# A nanobody against a plasmid stabilization protein

Our target was a protein from Limnochorda pilosa annotated as part of a plasmid stabilization system. The site lay mainly on helices, where hydrophobic and charged side chains mingled, with a strand and a loop alongside.

The target sequence: MGRVRFHEQAEQELVDAARYYESKSPGLGFAFLDEVERATAEIVEHPEAAPRIRGLIRRKLVRRFPYSVMYSAENDVVRMLAIANQKRRPTTGVDVNNWATRCESQWYIQLSPQSSLALGRPGA

The starting nanobody: EVQLQASGGGLVQAGGSLRLSCAASRSLILVKRAGWYRQAPGKQRELVASIKYDGSTNYPDSVKGRFAISRDNAENTVYLQMNSLKPEDTAVYYCNTDWFLGDDFWGQGTQVTVSS

This is the structural model for those sequences.
């Protein structure tokens, strides 16, 4: 699994969460981002290890914070579908439907030029 | 895809000032470290300023006290204020950002020319 792509809405959720934590305590937003980065690295190393919640959508818990990374893994590509706060409420069918829509979307952000060496771009 | 747009270069007399800007296409809150580098003809690219997510900065002795790096997360822009410019500061200046969940990205160069 050589390429990670973020749905635009997942990136916005990441930004919003980081801003929220940073507003609560200096450095806390960056601690949150470190843990998401660790979770992402674990996903890339073992993309099928995290449990499925529905269909191809898998959930990886973020350490220390009440967040999960919702993702799918197909054809050498890990798609980060959502950065979801799990403490606020249980995951609902509405939430899963929204994430499934993102899974079929072409609105993904590539954050690394070197990641473009992975040739399994969805929708291309 | 992170796009970095560097601007603000130009011709200035020794002792003058310039401010370089590096506008990012995505939110800078995701940036671990931003930096400015320069490269004069025939020389290796060298760091001239860096700023980490916690606000800490680093400068080589050749520019310390004269250059100041800053970032504005609301405008998604990294700045380099260059004061007391010398002819040896003449170079192409490049911005660079290292991102959470990604690799580094480089902007296009902007030419700074300091005349004596």
């Amino acid at each position: 699994m050589g390429r990670v792509r973020f749905h635009e809405q997942a990136e916005q959720e990441l930004v919003d969460a980081a801003r929220y934590y940073e507003s609560k305590s200096p450095g806390l937003g960056f601690a949150f981002l470190d843990e998401v980065e660790r979770a992402t690295a674990e996903i890339v190393e073992h993309p099928e290890a995290a449990p499925r919640i529905r269909g191809l959508i898998r959930r990886k818990l973020v350490r220390r914070f009440p967040y999960s990374v919702m993702y799918s893994a197909e054809n050498d590509v890990v798609r980060m579908l959502a950065i979801a706060n799990q403490k606020r409420r249980p995951t609902t069918g509405v939430d899963v439907n929204n994430w499934a829509t993102r899974c079929e979307s072409q609105w993904y952000i590539q954050l690394s030029p070197q990641s473009s060496l992975a040739l399994g771009r969805p929708g291309a | 895809e992170v796009q970095l747009q560097a601007s603000g270069g130009g011709l200035v007399q020794a002792g003058g000032s310039l401010r370089l800007s590096c506008a990012a296409s995505r939110s800078l809150i995701l940036v671990k470290r931003a930096g400015w580098y320069r490269q004069a003809p025939g020389k290796q690219r060298e760091l001239v300023a860096s700023i980490k997510y916690d606000g800490s900065t680093n400068y080589p002795d050749s520019v310390k006290g004269r250059f100041a790096i800053s970032r504005d997360n609301a405008e998604n822009t990294v700045y380099l204020q260059m004061n007391s410019l010398k002819p040896e500061d003449t170079a192409v200046y490049y911005c660079n950002t290292d991102w959470f969940l990604g690799d580094d990205f480089w902007g296009q160069g902007t030419q700074v020319t300091v005349s004596s």

All the structures and outcomes here are model predictions, and none has been checked by experiment. We numbered each chain sequentially, without an antibody numbering scheme.

At the start, the binder's CDR1 laid Ile29 and Leu30 against the target helix carrying Leu14 and Val15. Binder Arg26 and Lys32 formed salt bridges with target Glu11 and Glu37. CDR2 contributed Tyr53, and CDR3 contributed Phe100, Leu101 and Phe105.

## CDR3 and the target's loop

In the first trial we examined p.Asp103Leu + p.Asp104Lys, and the result was a predicted gain in binding over the starting design. Binder Asp103 had only grazed the target, whereas leucine packed against target Leu111, a more natural partner for a hydrocarbon. Binder Lys104 merely brushed target Ser116. The pose shifted, and binder Phe100 left target Phe30 and gained Phe6, Leu14 and Glu37. We could not divide the credit, and both substitutions were carried forward.

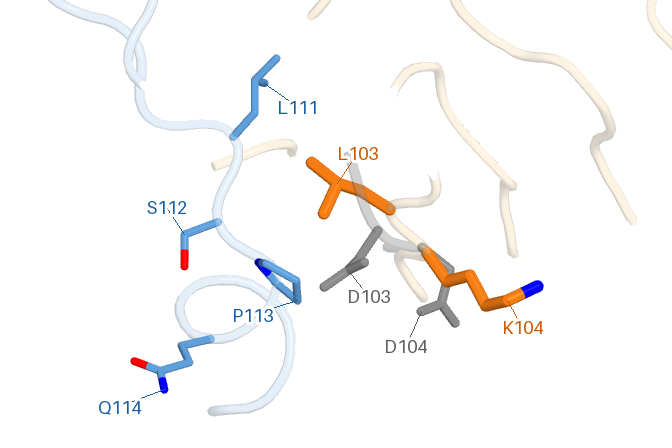
Here is p.Asp103Leu + p.Asp104Lys near target Leu111 and Ser112, with old side chains gray, new ones orange and target residues blue. Here and below, any dashes link polar atoms that lie close in one sampled model; only those that persist from model to model count as bonds in the text.

Next the binder was changed by p.Tyr53Met + p.Phe100Arg, and a severe impairment of binding was predicted. Binder Tyr53 had rested on target Phe30, and binder Phe100 on target Phe6, Leu14, Leu33, Val36 and Glu37. The variant could not be placed reliably. A charge among those mostly oily residues was a plausible cause, though two things had changed.

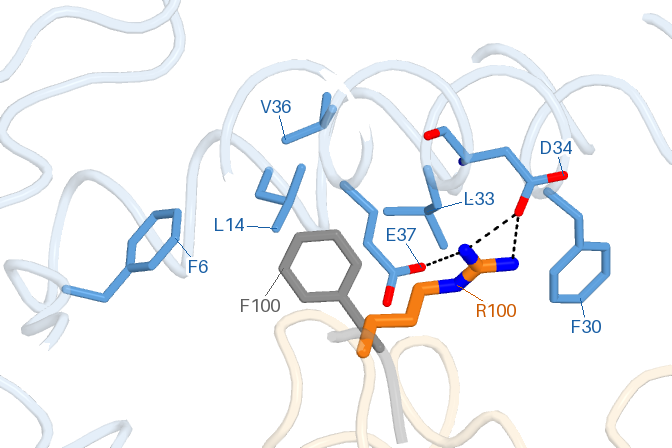
This is p.Phe100Arg with target Phe6, Leu14, Leu33 and Val36.

With p.Phe105Tyr, the binder was expected to bind about as well as the best design so far. Its phenylalanine by now only skimmed target Ser112 and Ser116, and tyrosine similarly skimmed Gln110, Leu111 and Ser112. An added hydroxyl apparently mattered little at this edge, and we kept phenylalanine.

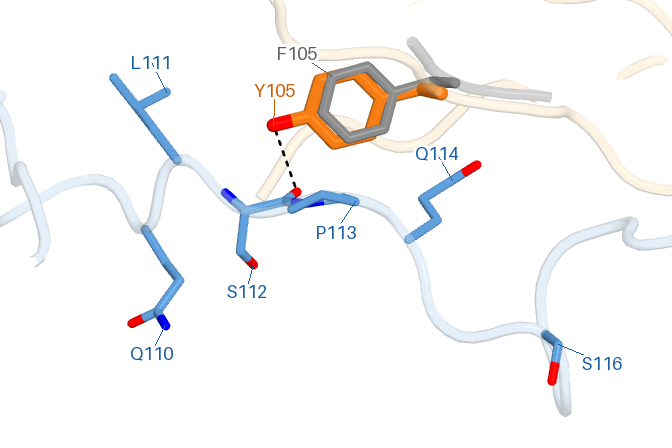
Here p.Phe105Tyr appears beside target Gln110, Leu111 and Ser112.

The p.Lys104Gln + p.Phe105Asn variant looked, in the model, like a worse binder. Old and new side chains alike made only glancing contacts, around target Ser112 and Ser116, so the contacts did not explain the loss.

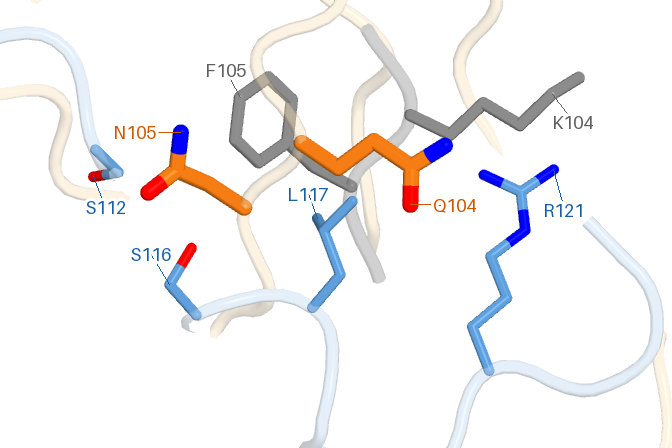
This shows p.Lys104Gln + p.Phe105Asn with target Ser112, Ser116 and Arg121.

## The hydrophobic patch and target Phe30

We then examined p.Phe100Trp + p.Leu101Tyr, and the result was a large predicted loss. In a shifted pose, binder Trp100 gave up target Phe6, Leu14 and Val36 and lay toward Phe30 and Asp34. Binder Leu101 had packed on target Phe6, Glu37 and Thr40, with a backbone hydrogen bond to Glu37. Tyrosine kept only Phe6 and bonded to target Glu11 instead. Perhaps the two enlarged side chains could not be seated together.

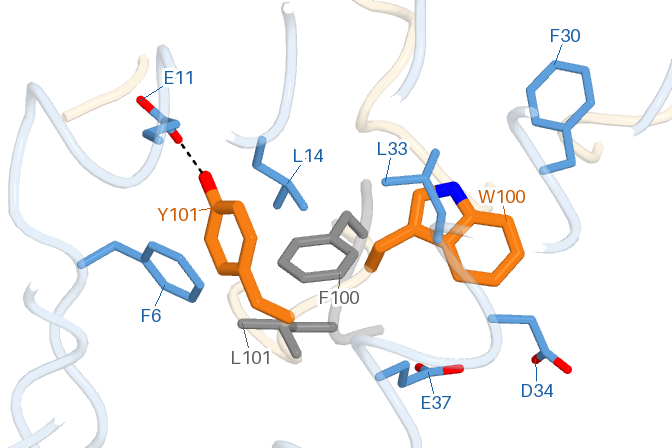
Here is p.Phe100Trp + p.Leu101Tyr among target Phe6, Glu11, Leu33 and Glu37.

When the binder was changed by p.Tyr53Asn + p.Phe100Asn, the prediction was a severe impairment. No dependable pose emerged. Small polar amides had replaced both the ring on target Phe30 and the ring in the hydrophobic patch, and this trial alone could not say which mattered.

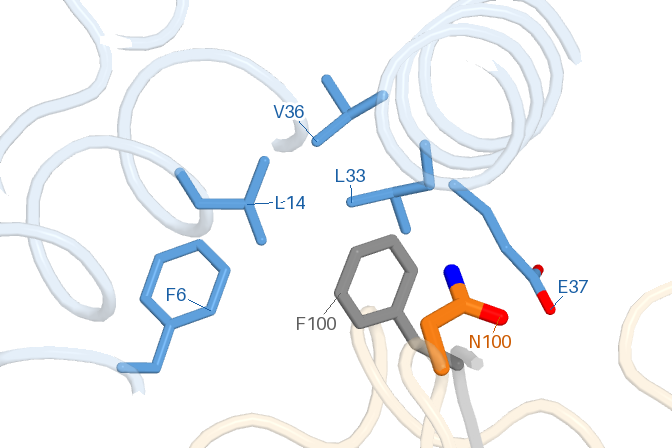
This is p.Phe100Asn with target Phe6, Leu14, Leu33 and Val36.

With p.Tyr53Asn alone, the binder was predicted to bind more avidly than the best design so far. Asparagine still packed on target Phe30, so that contact needed no ring. The pose shifted, moving binder Arg26 from target Ile109 to Trp107 and bringing binder Leu103 onto Ile109. The smaller side chain may have allowed this resettling. We kept Asn53, and suspicion for the previous loss fell on position 100.

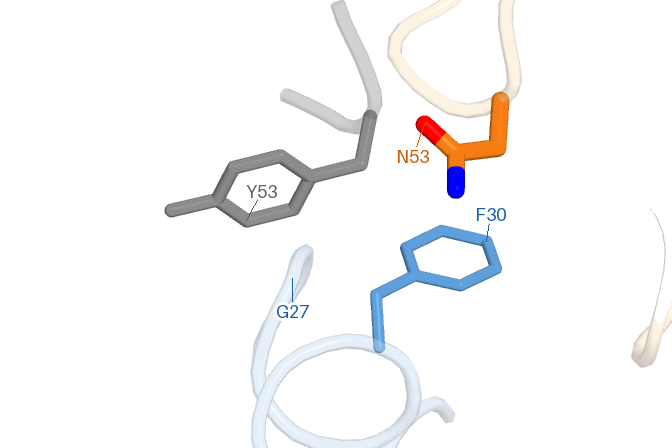
Here p.Tyr53Asn appears near target Gly27 and Phe30.

The p.Asn53Arg + p.Leu101Gly variant looked like a weaker binder in the prediction. Binder Arg53 kept target Phe30 and added a salt bridge to Asp34. Binder Gly101 retained the backbone hydrogen bond but, having no side chain, lost the packing on target Phe6, Glu37, Thr40 and Ile109. The newly gained Trp107 and Ile109 contacts went too. The salt bridge seemingly could not repay all that.

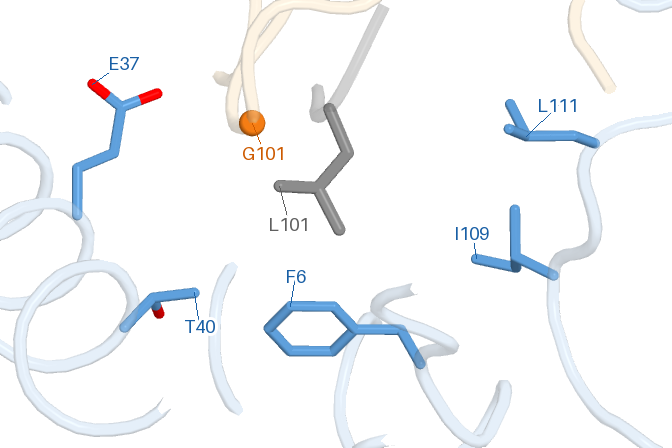
This shows p.Leu101Gly with target Phe6, Glu37, Thr40 and Ile109.

We examined p.Phe100Arg by itself, and the result was a large loss in computed binding. The binder's phenylalanine had nestled against target Phe6, Leu14, Leu33, Val36, Glu37 and Trp107, whereas arginine left no trustworthy pose. This time the substitution was isolated. Burying a charge there was probably too costly, even with a glutamate nearby.

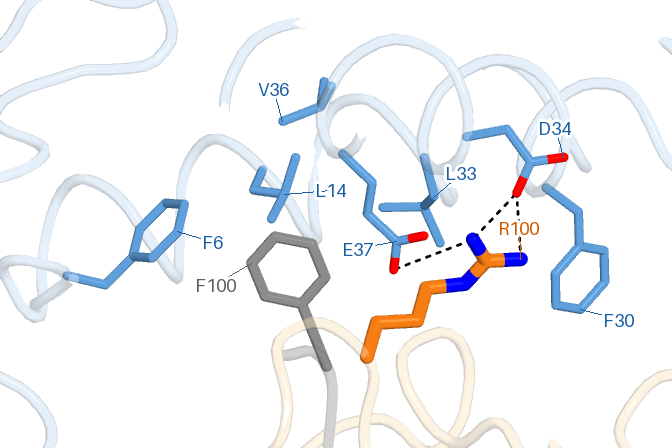
Here is p.Phe100Arg amid target Phe6, Leu14, Leu33, Val36 and Glu37.

## CDR1 and CDR3 along the helices

The binder was next changed by p.Ile29Pro + p.Asn53Arg, and what followed was a steep predicted impairment. Binder Ile29 had spanned target Val15, Ala18, Arg19 and Phe30, but proline reached only Val15. Binder Arg53 lay on target Phe30 and Leu33, without its earlier salt bridge. Proline's short, rigid ring may have distorted CDR1, though arginine could have contributed.

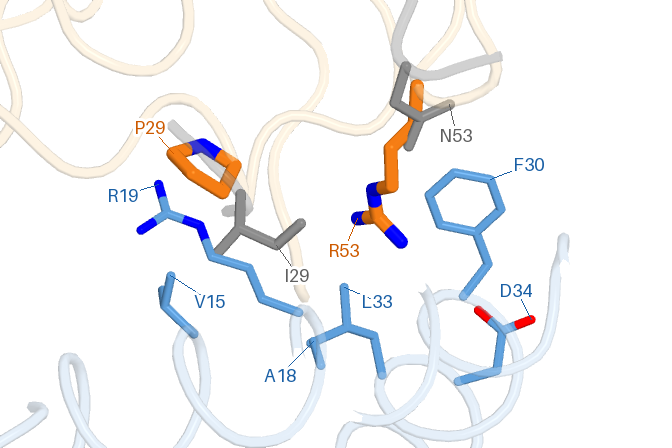
This is p.Ile29Pro + p.Asn53Arg with target Val15, Ala18, Arg19 and Phe30.

With p.Leu101Trp + p.Lys104Arg, modelled binding stayed about the same. Binder Trp101 kept the backbone hydrogen bond, added another to target Thr40 and reached Leu14, Val36 and Leu111. Meanwhile binder Phe100 lost target Phe6 and Leu14, so the neighbors may simply have traded surface. Neither residue at binder position 104 made lasting contact. We adopted neither substitution.

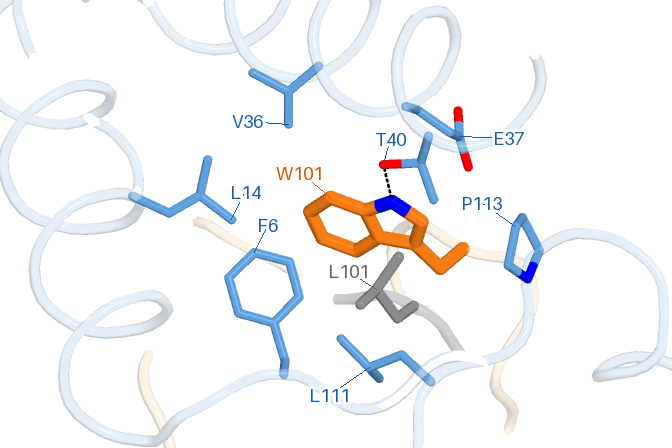
Here p.Leu101Trp appears with target Phe6, Leu14, Val36 and Thr40.

The p.Leu30Lys + p.Gly102Leu variant looked like a far worse binder in the model. Binder Leu30 had packed on target Glu11, Leu14, Val15 and Leu33, while binder Gly102 had just grazed Glu37. The variant found no convincing pose. Either a charge on that oily surface or new bulk in CDR3 could have been responsible.

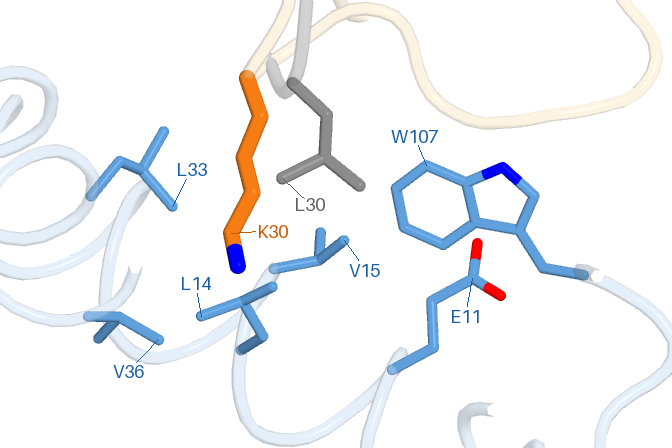
This shows p.Leu30Lys, laid onto the earlier design's pose, with target Glu11, Leu14, Val15 and Leu33.

We then examined p.Leu30Gly alone, and the result was a large predicted loss. Again the binder could not be placed reliably. Glycine removed the side chain covering target Leu14, Val15 and Leu33 and probably loosened the loop, suggesting that this leucine was an anchor.

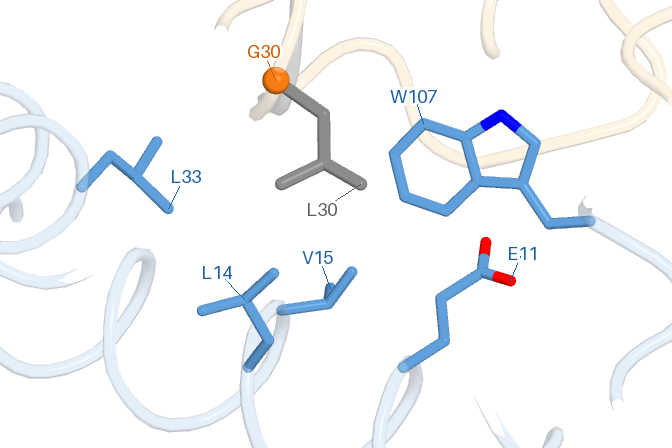
Here is p.Leu30Gly, laid onto the earlier design's pose, beside target Leu14, Val15 and Leu33.

## Target Glu11 and the neighboring surface

The binder was changed by p.Arg26Leu + p.Asn53Phe, and the computed consequence was a severe impairment. Binder Arg26 had formed a salt bridge with target Glu11 and packed on Trp107, whereas leucine touched only Ile109. Binder Phe53 kept target Phe30 and added Glu22, but binder Ser27 lost its hydrogen bond to target Arg19. Losing the charge pair was a likely contributor.

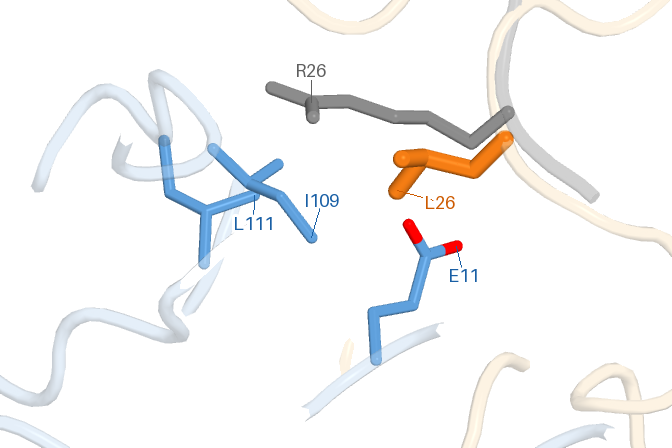
This is p.Arg26Leu, with the old binder laid onto the new pose, near target Glu11, Ile109 and Leu111.

With p.Ile29Met + p.Phe100Tyr, the binder was expected to bind less avidly. Binder Met29 traded target Val15 for Glu22. Binder Tyr100 hydrogen-bonded to target Asp34 but abandoned Phe6, Leu14, Val36 and Trp107, as though its hydroxyl had drawn the ring toward polar company. A new salt bridge from binder Arg26 to target Glu8 was not enough to compensate.

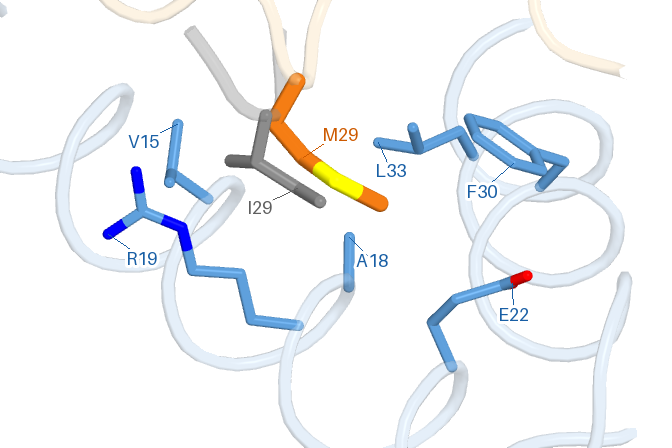
Here p.Ile29Met appears with target Val15, Ala18, Arg19, Glu22 and Phe30.

The p.Arg26Val + p.Gly102Val variant looked like a much weaker binder in the prediction. Short, uncharged valine at binder position 26 hardly reached target Glu11, and binder Val102 only brushed target Glu37 and Ser116. Once more a missing salt bridge accompanied a large loss, although replacing a flexible glycine may also have hurt.

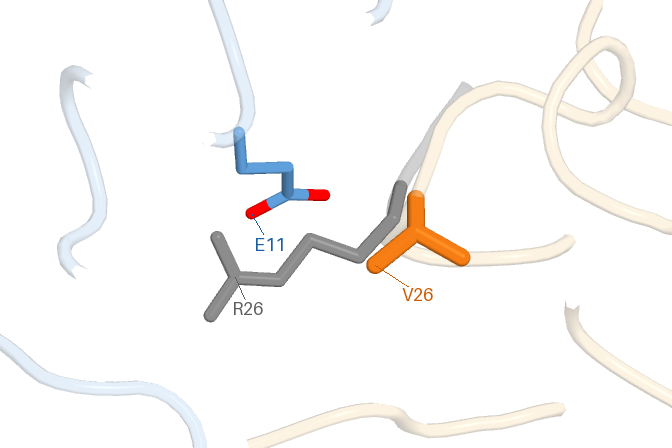
This shows p.Arg26Val, with the old binder laid onto the new pose, beside target Glu11.

We examined p.Leu30Trp + p.Leu103Thr, and the result was a large loss in predicted binding. The binder took a different pose altogether. Its Trp30 lay on target Phe6, Leu14, Leu33, Val36 and Glu37, the surface that binder Phe100 had occupied. Its Thr103 lost target Ile109 and grazed Phe30. Tryptophan was perhaps too large for the leucine's place, and its broad contacts did not rescue the variant.

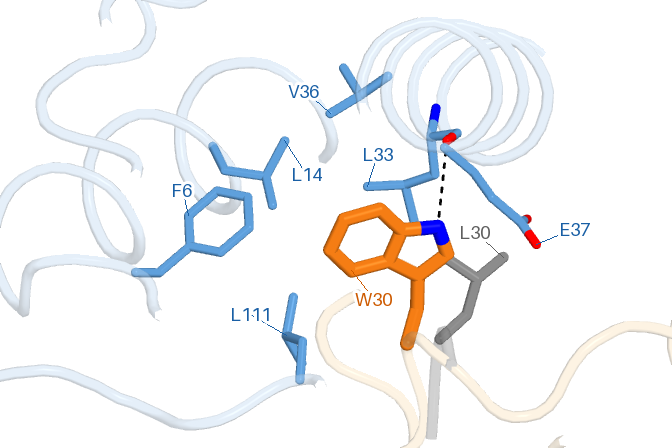
Here is p.Leu30Trp, with the old binder laid onto the new pose, among target Phe6, Leu14, Leu33 and Val36.

The binder was then changed by p.Arg26Lys + p.Leu103Ala, and what followed was a predicted enhancement. Binder Lys26 preserved the salt bridge to target Glu11 and packed on Leu111 in place of Trp107. Binder Ala103 gave up target Ile109 and barely met Ser112, so leucine's packing there was apparently dispensable. As the pose shifted, binder Ile29 gained target Glu22. We could credit neither substitution alone, and kept both.

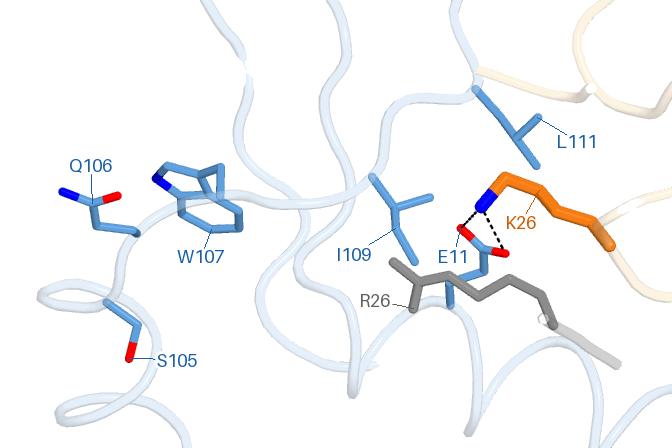
This is p.Arg26Lys with target Glu11, Trp107, Ile109 and Leu111.

With p.Ser27Trp + p.Phe100Val, the binder was predicted to bind far less avidly than the best design so far. Binder Trp27 extended serine's contact with target Val15 to Glu11 and Gln12, but binder Ile29 lost Val15 and Glu22. Binder Val100 reached only target Leu33 and Glu37, probably being too short to fill the patch. Both changes may have contributed.

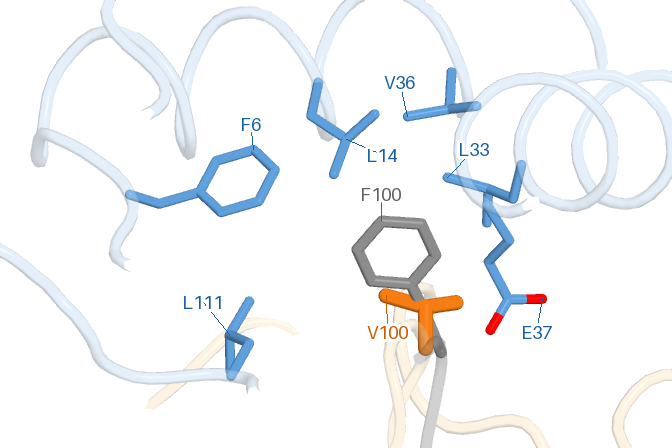
Here p.Phe100Val appears with target Phe6, Leu14, Leu33, Val36 and Glu37.

## The whole interface

The best design overall carried p.Arg26Lys + p.Tyr53Asn + p.Leu103Ala + p.Asp104Lys, with Ala103 standing where the start had aspartate. It was predicted to bind far better than the starting nanobody, with a confidently modelled interface.

Its sequence: EVQLQASGGGLVQAGGSLRLSCAASKSLILVKRAGWYRQAPGKQRELVASIKNDGSTNYPDSVKGRFAISRDNAENTVYLQMNSLKPEDTAVYYCNTDWFLGAKFWGQGTQVTVSS

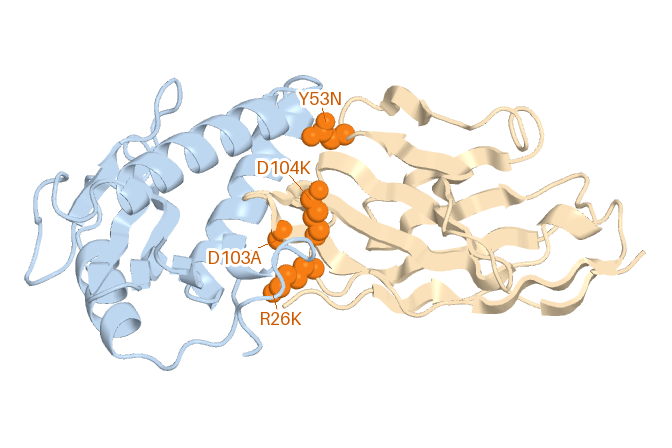
This is the whole final complex, with the target pale blue, the binder pale orange and the side chains that differ from the start as orange spheres.

So what did this target want? Above all, the predictions favored hydrophobic side chains of matching size: binder Phe100 against target Phe6, Leu14, Leu33 and Val36, and binder Leu30 against target Leu14, Val15 and Leu33. Every variant altering either fared worse, although only p.Phe100Arg and p.Leu30Gly were tried alone. Binder Ile29 and Leu101 extended that packing, and position 101 also tolerated tryptophan.

Around this core, the predictions favored a long, positively charged side chain at binder position 26, facing target Glu11, and a small asparagine at 53, against target Phe30. Binder Lys32 paired with target Glu37, and binder Glu1 made a backbone hydrogen bond with target Gln110, but neither was varied. Binder positions 103 to 105 needed little direct contact, and the better designs had shed the aspartates at 103 and 104.

The predictions argued against charging, shrinking or enlarging the two hydrophobic anchors and, less directly, against losing the Glu11 salt bridge, putting proline at 29 or adding bulk at Gly102. New polar bonds did not rescue variants that had given up hydrophobic packing.